The target is the bacterial small-subunit ribosomal protein S1p.

Target sequence: MSENANNENNDLLDALNSVSEVNVGDVVSAEVLAIDDNQQLIVGIEGAGVEGVVPQRELASDQDVKDIKIGDKLQLVVTSRIGSDKEGGSYLLSSRRYKLVRFGTN

Starting minibinder sequence: SKEEAKKEFREEVKKILEKNKKYDEKMKEKLLNEFIEYADKMPERLVRQFLEYVKSGKGKGKPWRLLTDFKAAVKNAERKNQ

The two are predicted to dock like this:
């Protein structure tokens, strides 16, 4: 009968397989986790389990880092990978580029 | 018991958050509370399975990754219980 009907020994494996990949050019939603000493945003990319960095110069012209709060959600474009894959990797992200993608020209 | 598993889980997550030098204490508290809120939704077996994943170091102590993995595990478990 169903000795394994109860479970779920592989629930964690299934969950790990369901975590999204992140690719350069993707539009992602991210939550602000920290703001570093250089006024860069450290963000968590939702659904993907990876962090990214938004340099201050990659904020949109109508955004100011002083108006951004920890916990805020942002729509961003992934512009590049940074860091080693062995160390978990990270991504550079851009609000300015997101605005270009959504609204066309500068 | 589930309460013992949750207590151990809380302590391991706290250790990981304390090692993180990027987040302030308010964000660490927010993330810890999210972990515990999700743990409340799971049976003891799954809490202990994820606890062992955390203790093994496979997520390299990255809180955002671990929380994402944990949320996915809860979602998967909820679908199977439908």
């Amino acid at each position: 009968m169903s000795e394994n009907a109860n479970n779920e020994n592989n629930d964690l494996l299934d969950a790990l397989n369901s975590v999204s990949e992140v690719n350069v050019g993707d539009v992602v939603s991210a939550e602000v986790l920290a703001i570093d000493d250089n006024q860069q945003l450290i963000v968590g990319i939702e659904g993907a389990g990876v962090e990214g960095v938004v340099p201050q110069r990659e904020l949109a012209s109508d955004q100011d880092v002083k108006d951004i709060k920890i916990g805020d959600k942002l729509q961003l474009v992934v512009t590049s990978r940074i860091g080693s894959d062995k160390e978990g990797g990270s991504y550079l992200l851009s609000s300015r580029r997101y605005k270009l993608v959504r609204f066309g020209t500068n | 018991s589930k309460e013992e598993a949750k207590k151990e889980f809380r302590e391991e997550v706290k250790k990981i958050l304390e090692k993180n030098k990027k987040y302030d204490e308010k964000m660490k508290e927010k993330l810890l509370n999210e972990f515990i809120e999700y743990a409340d939704k799971m049976p003891e077996r799954l809490v202990r399975q994820f606890l062992e994943y955390v203790k093994s170091g496979k997520g390299k102590g990255k809180p955002w990754r671990l929380l994402t993995d944990f949320k996915a595990a809860v979602k998967n478990a909820e679908r199977k219980n439908q």

Every structure and outcome here is predicted by computer, and none was measured in a binding experiment.

Q: Binder loop residue Lys22 forms a salt bridge with target Glu51. Is Lys22→Arg predicted to improve or worsen binding?

A: Neither; it looks neutral. Arginine keeps the positive charge and the bridge, though binder Lys62 loses a hydrogen bond to the backbone of target Glu87. The starting design remains the reference, the best design so far.

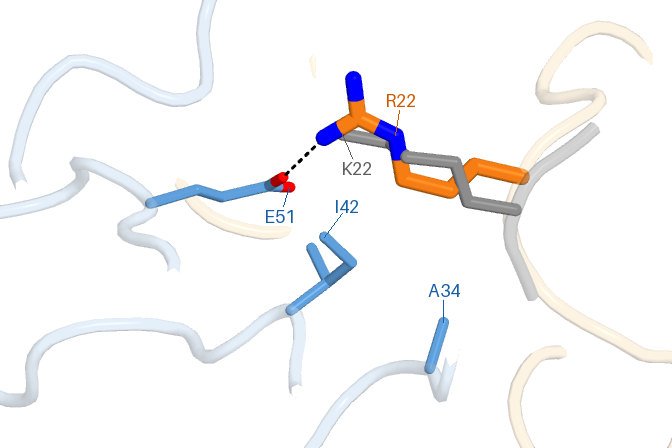
Lys22→Arg near target Ala34, Ile42 and Glu51, with the old side chain gray, the new one orange and target residues blue. In every panel, a dashed line is a polar contact in that particular model; some don't hold up in repeat predictions, and the text doesn't count them.

Q: Can Lys22→Tyr, at the same partner of target Glu51, be regarded as beneficial in the model?

A: No, it is detrimental and is dropped. Tyrosine only grazes target Ala34, and binder Arg45 shifts its salt bridge from target Glu8 to Asp11. Since arginine is tolerated, losing the charge pair with Glu51 is the likely cause.

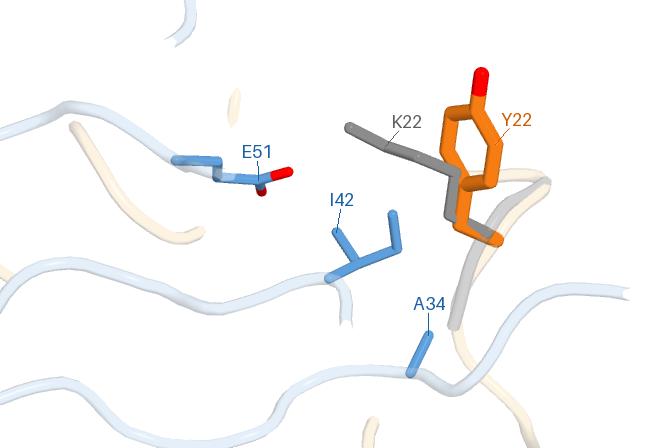
Lys22→Tyr near target Ala34, Ile42 and Glu51.

Q: Binder Lys80, in helix 4, pairs with target Asp11 and Asp14. Is Lys80→Arg expected to be affinity-enhancing or affinity-reducing?

A: Expected to be neither, so lysine stays. Arginine bridges only to Asp11, suggesting that the second pairing is dispensable.

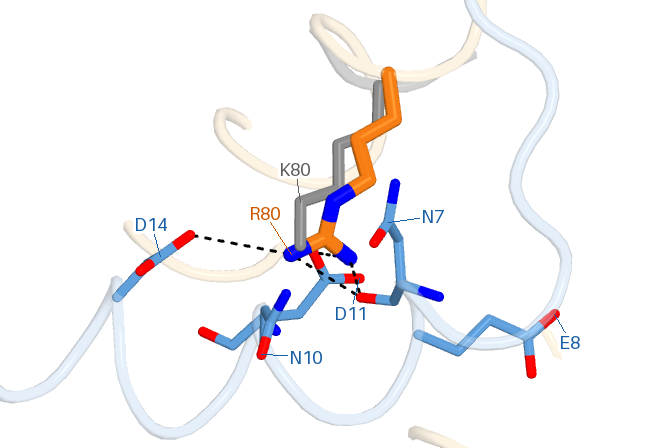
Lys80→Arg near target Asp11 and Asp14.

Q: Binder loop residue Tyr23 rests on target Leu33 and hydrogen-bonds to Glu51. Is the Tyr23→Met mutant predicted to bind more tightly than the reference?

A: No, about as tightly, and it is set aside. Methionine keeps the Leu33 contact but loses the hydrogen bond. Binder Asp24 gains a backbone hydrogen bond with Leu33 and touches target Ile70, which may compensate.

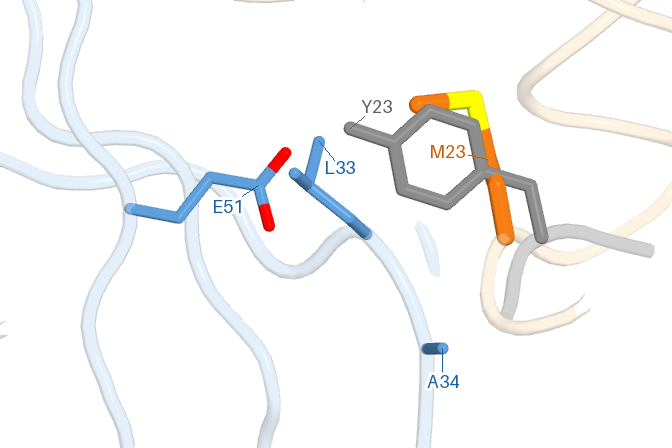
Tyr23→Met near target Leu33, Ala34 and Glu51.

Q: Binder Asp69, in helix 4, lies against target Leu16. Does Asp69→Val improve complementarity at the modelled interface?

A: Yes, predicted binding improves, and this mutant becomes the reference. Valine packs against both Ala15 and Leu16 of a target helix. A nonpolar side chain probably suits this greasy surface better than a carboxylate, which is costly to strip of water. Elsewhere, binder Arg45 gains a salt bridge to target Asp11, and binder Gln49 and Asn76 gain hydrogen bonds to the target's Leu12 backbone and Ser18, respectively.

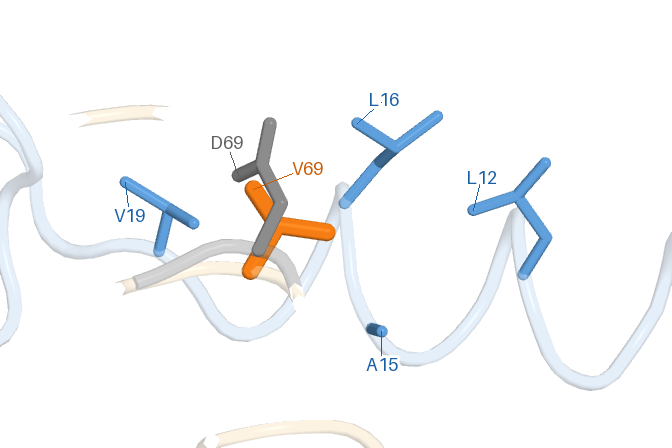
Asp69→Val near target Leu12, Ala15, Leu16 and Val19.

Q: Binder Gln49, in helix 3, touches target Glu8 and hydrogen-bonds to the backbone of Glu8 and Leu12. Characterise the predicted effect of Gln49→Glu on binding.

A: Neutral, so glutamine stays. Glutamate still touches Glu8 and bonds to the target backbone at Asn9 instead. The original hydrogen bonds appear replaceable.

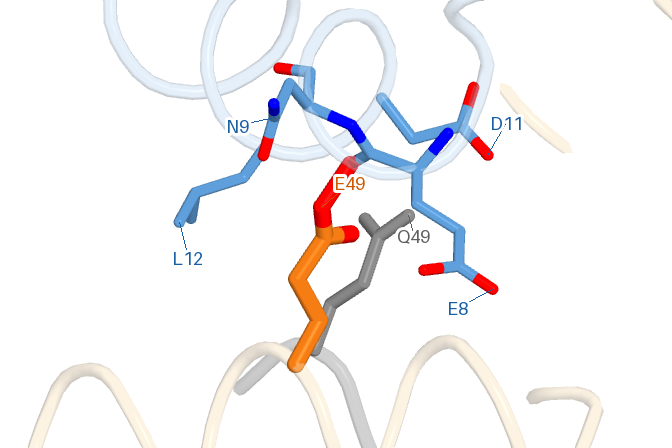
Gln49→Glu near target Glu8, Asn9, Asp11 and Leu12.

Q: Binder Leu67, in helix 4, has no lasting contact with the target. Does Leu67→His improve or worsen predicted binding?

A: It improves it, and His67 joins Val69 in the reference. Histidine makes no lasting contact either, so direct contacts do not explain the gain. It may subtly reposition the binder: Tyr23 now packs against target Glu51, while Asp24 forms a backbone hydrogen bond with target Leu33 and touches Ile70. Binder Asn76 loses its bond to target Ser18.

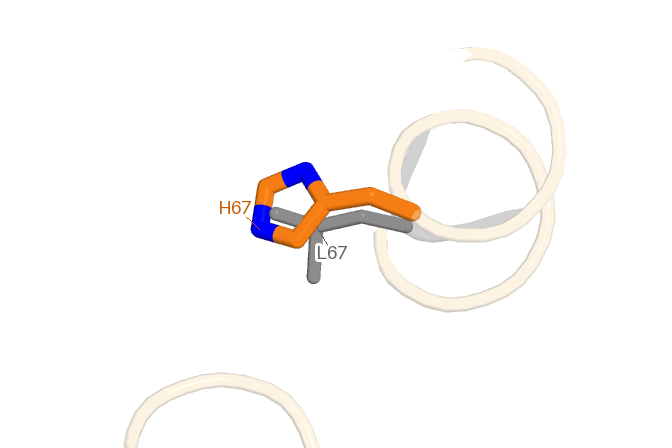
Lys-free helix 4 position 67 carrying the Leu67→His replacement, with no target residue close enough to be drawn.

Q: Binder Arg65, in helix 4, rests against target Gly49. Can Arg65→Leu be regarded as beneficial for modelled engagement of the target?

A: No, it is inconsequential and is not kept. Leucine makes the same contact, which apparently needs no charge.

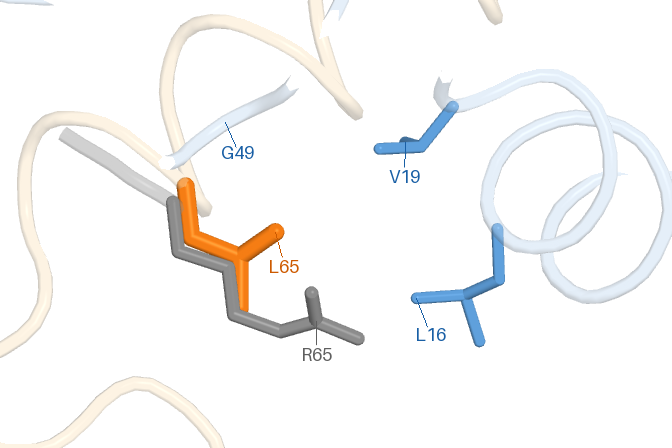
Arg65→Leu near target Leu16, Val19 and Gly49.

Q: With Val69 and His67 in place, binder Lys22 still pairs with target Glu51. Is Lys22→Arg now expected to enhance or reduce affinity?

A: Expected to do neither, and lysine stays. The salt bridge survives, so either basic residue seems to serve.

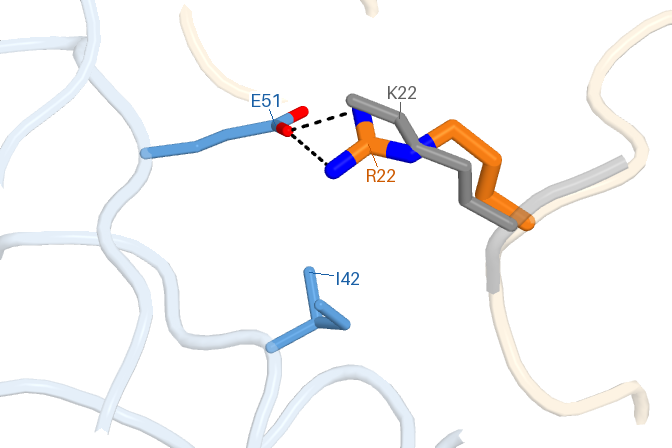
Lys22→Arg near target Ile42 and Glu51.

Q: Binder Gln49 now touches target Glu8 and Leu12 and hydrogen-bonds to the Glu8 backbone. In this setting, is the Gln49→Glu mutant predicted to bind more tightly than the reference?

A: No, about as tightly, so it is not adopted. Glutamate only brushes Leu12, which suggests that the glutamine's contacts contribute little.

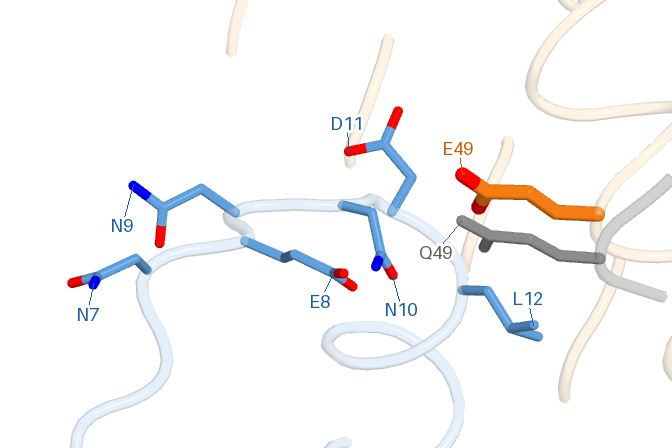
Gln49→Glu near target Glu8, Asn9 and Leu12.

Q: Binder Tyr23 packs against target Leu33 and Glu51 and hydrogen-bonds to the latter. Does Tyr23→Ile improve complementarity in the model?

A: No, predicted binding is essentially unchanged, and tyrosine stays. Isoleucine keeps only the Leu33 contact, while binder Asp24 picks up target Ala34. As with methionine, nonpolar packing on Leu33 seems sufficient.

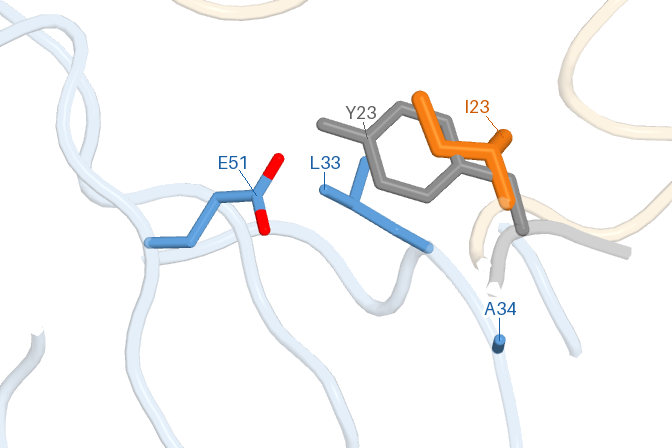
Tyr23→Ile near target Leu33, Ala34 and Glu51.

Q: Binder Phe35, in helix 2, makes no steady contact with the target. Characterise the computed effect of Phe35→Met on binding.

A: Neutral, and the reference stands. Methionine also stays clear of the target. Binder Asn76 regains its hydrogen bond to target Ser18, without evident benefit.

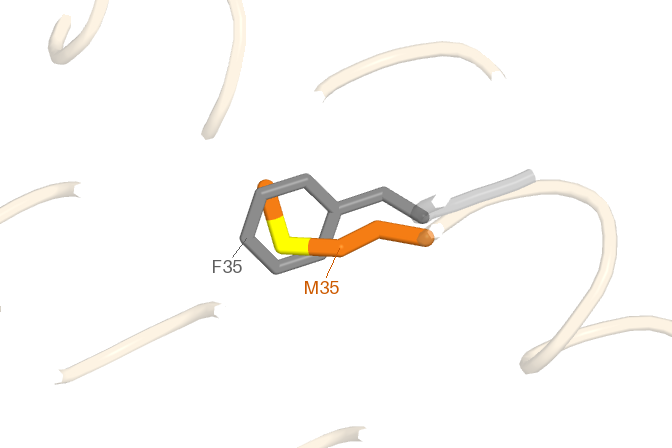
Phe35→Met, with no target residue near enough to be drawn.

Q: Binder Ala72, in helix 4, touches target Ala15. Is Ala72→Asn predicted to improve or worsen binding?

A: Neither, so alanine stays. Asparagine reaches target Ser18 as well as Ala15, and binder Gln49 adds a hydrogen bond to the backbone of target Asn9. There seems to be room for a larger polar residue, but little reward.

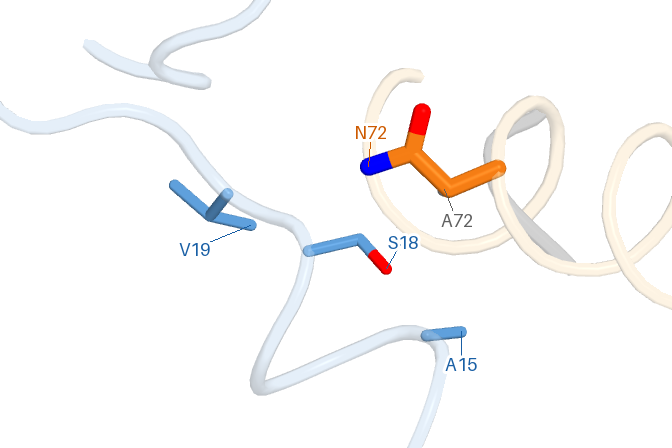
Ala72→Asn near target Ala15, Ser18 and Val19.

Q: Binder Lys26, in helix 2, has no persistent partner on the target. Can Lys26→Glu be regarded as beneficial for predicted binding?

A: No, it is inconsequential and is left out. Glutamate finds no partner either, which is probably why the charge reversal is tolerated. A salt bridge between binder Lys80 and target Asp14 reappears.

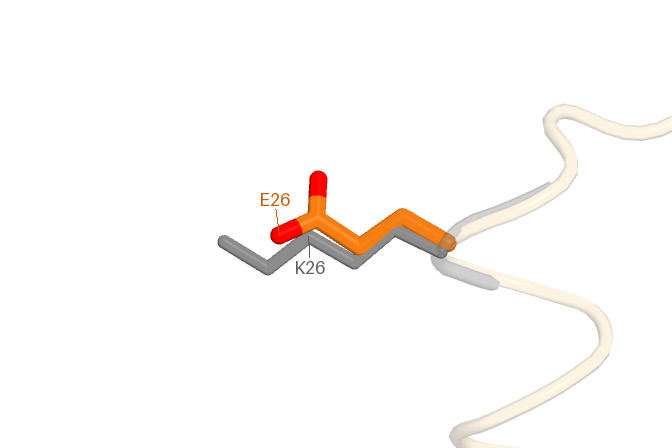
Lys26→Glu, with no target residue close enough to be shown.

Q: Binder Trp64, in helix 4, packs against target Leu33, Gly44, Ile45, Glu46, Gly49 and Val50, and hydrogen-bonds to the Ile45 backbone. Is Trp64→Leu expected to be affinity-enhancing or affinity-reducing?

A: Expected to be reducing, so tryptophan stays. Leucine touches Leu33, Gly49 and Glu51 but loses the other contacts and the hydrogen bond. A new backbone bond between binder Arg65 and Gly49 does not make up for this. The target's glycines probably leave a flat surface that suits the broad indole ring, whose NH can also donate a hydrogen bond.

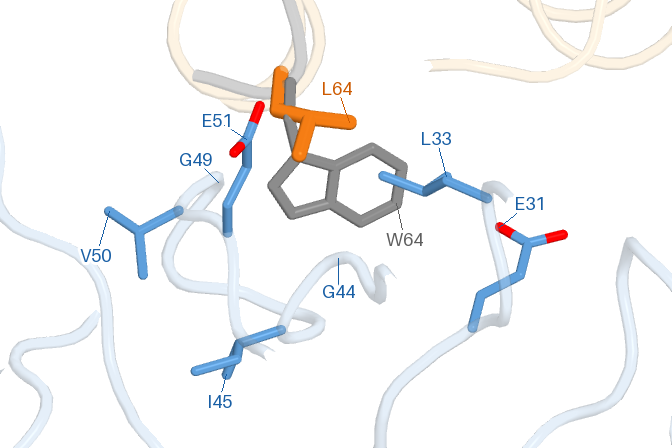
Trp64→Leu near target Leu33, Gly44, Ile45, Gly49, Val50 and Glu51.

Q: Binder Phe50, in helix 3, packs against target Leu12. Is the Phe50→Met mutant predicted to bind more tightly than the reference?

A: No, about as tightly, and it is not retained. Methionine makes only glancing contact with Leu12, so close aromatic packing seems optional here.

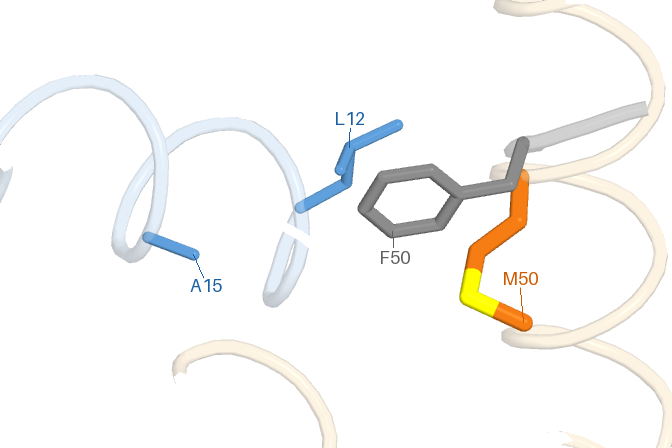
Phe50→Met near target Leu12 and Ala15.

Q: Binder loop residue Asp24 forms a backbone hydrogen bond with target Leu33 and touches Ile70. Does Asp24→Pro improve complementarity at the modelled interface?

A: No, predicted binding is about the same, and aspartate stays. Proline has no backbone NH and loses the hydrogen bond, but its packing on target Ala34 and Ile70 may offset that. Near target Glu31, binder Met27 loses contact and binder Glu34 brings a like charge close.

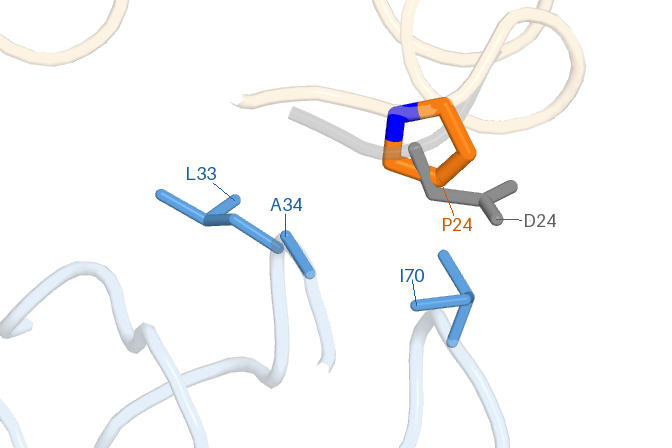
Asp24→Pro near target Leu33, Ala34 and Ile70.

The best design carries Leu67→His + Asp69→Val. It is predicted to bind far better than the starting design, with a confidently modelled interface.

Final sequence: SKEEAKKEFREEVKKILEKNKKYDEKMKEKLLNEFIEYADKMPERLVRQFLEYVKSGKGKGKPWRLHTVFKAAVKNAERKNQ

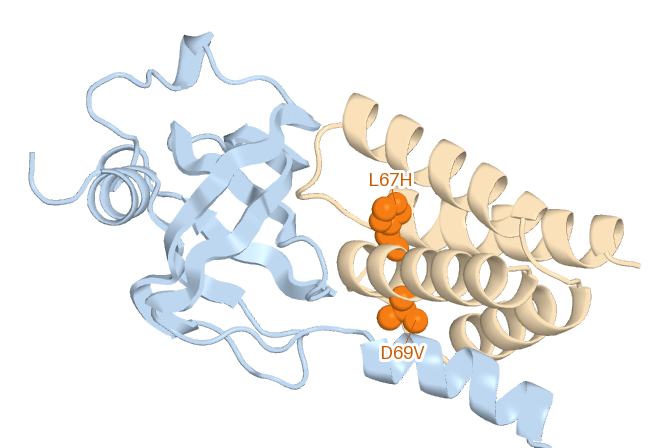
The final complex, with the target pale blue, the binder pale orange and the side chains that differ from the start as orange spheres.

The predictions favor a binder that covers two parts of this target. On the strands and loops around target Leu33 and Gly44 to Glu51, they favor tryptophan at binder position 64, lysine or arginine at 22 to pair with Glu51, and a side chain at 23 that packs on Leu33, whether tyrosine, methionine or isoleucine. Binder Met27 on target Leu33 and Ile70, and binder Lys30 paired with target Glu31, also contribute contacts but are untested.

On the target helix, the predictions favor a small nonpolar residue such as valine at binder position 69, facing Ala15 and Leu16. Binder Arg45 and Lys80 complement the acidic Asp11 there. Histidine is preferred over leucine at binder position 67, apparently indirectly, while positions 24, 26, 35, 49, 50, 65, 72 and 80 tolerate the replacements tried. The modelled results argue against shrinking the binder's Trp64, removing its positive charge at position 22, or setting a carboxylate against target Leu16.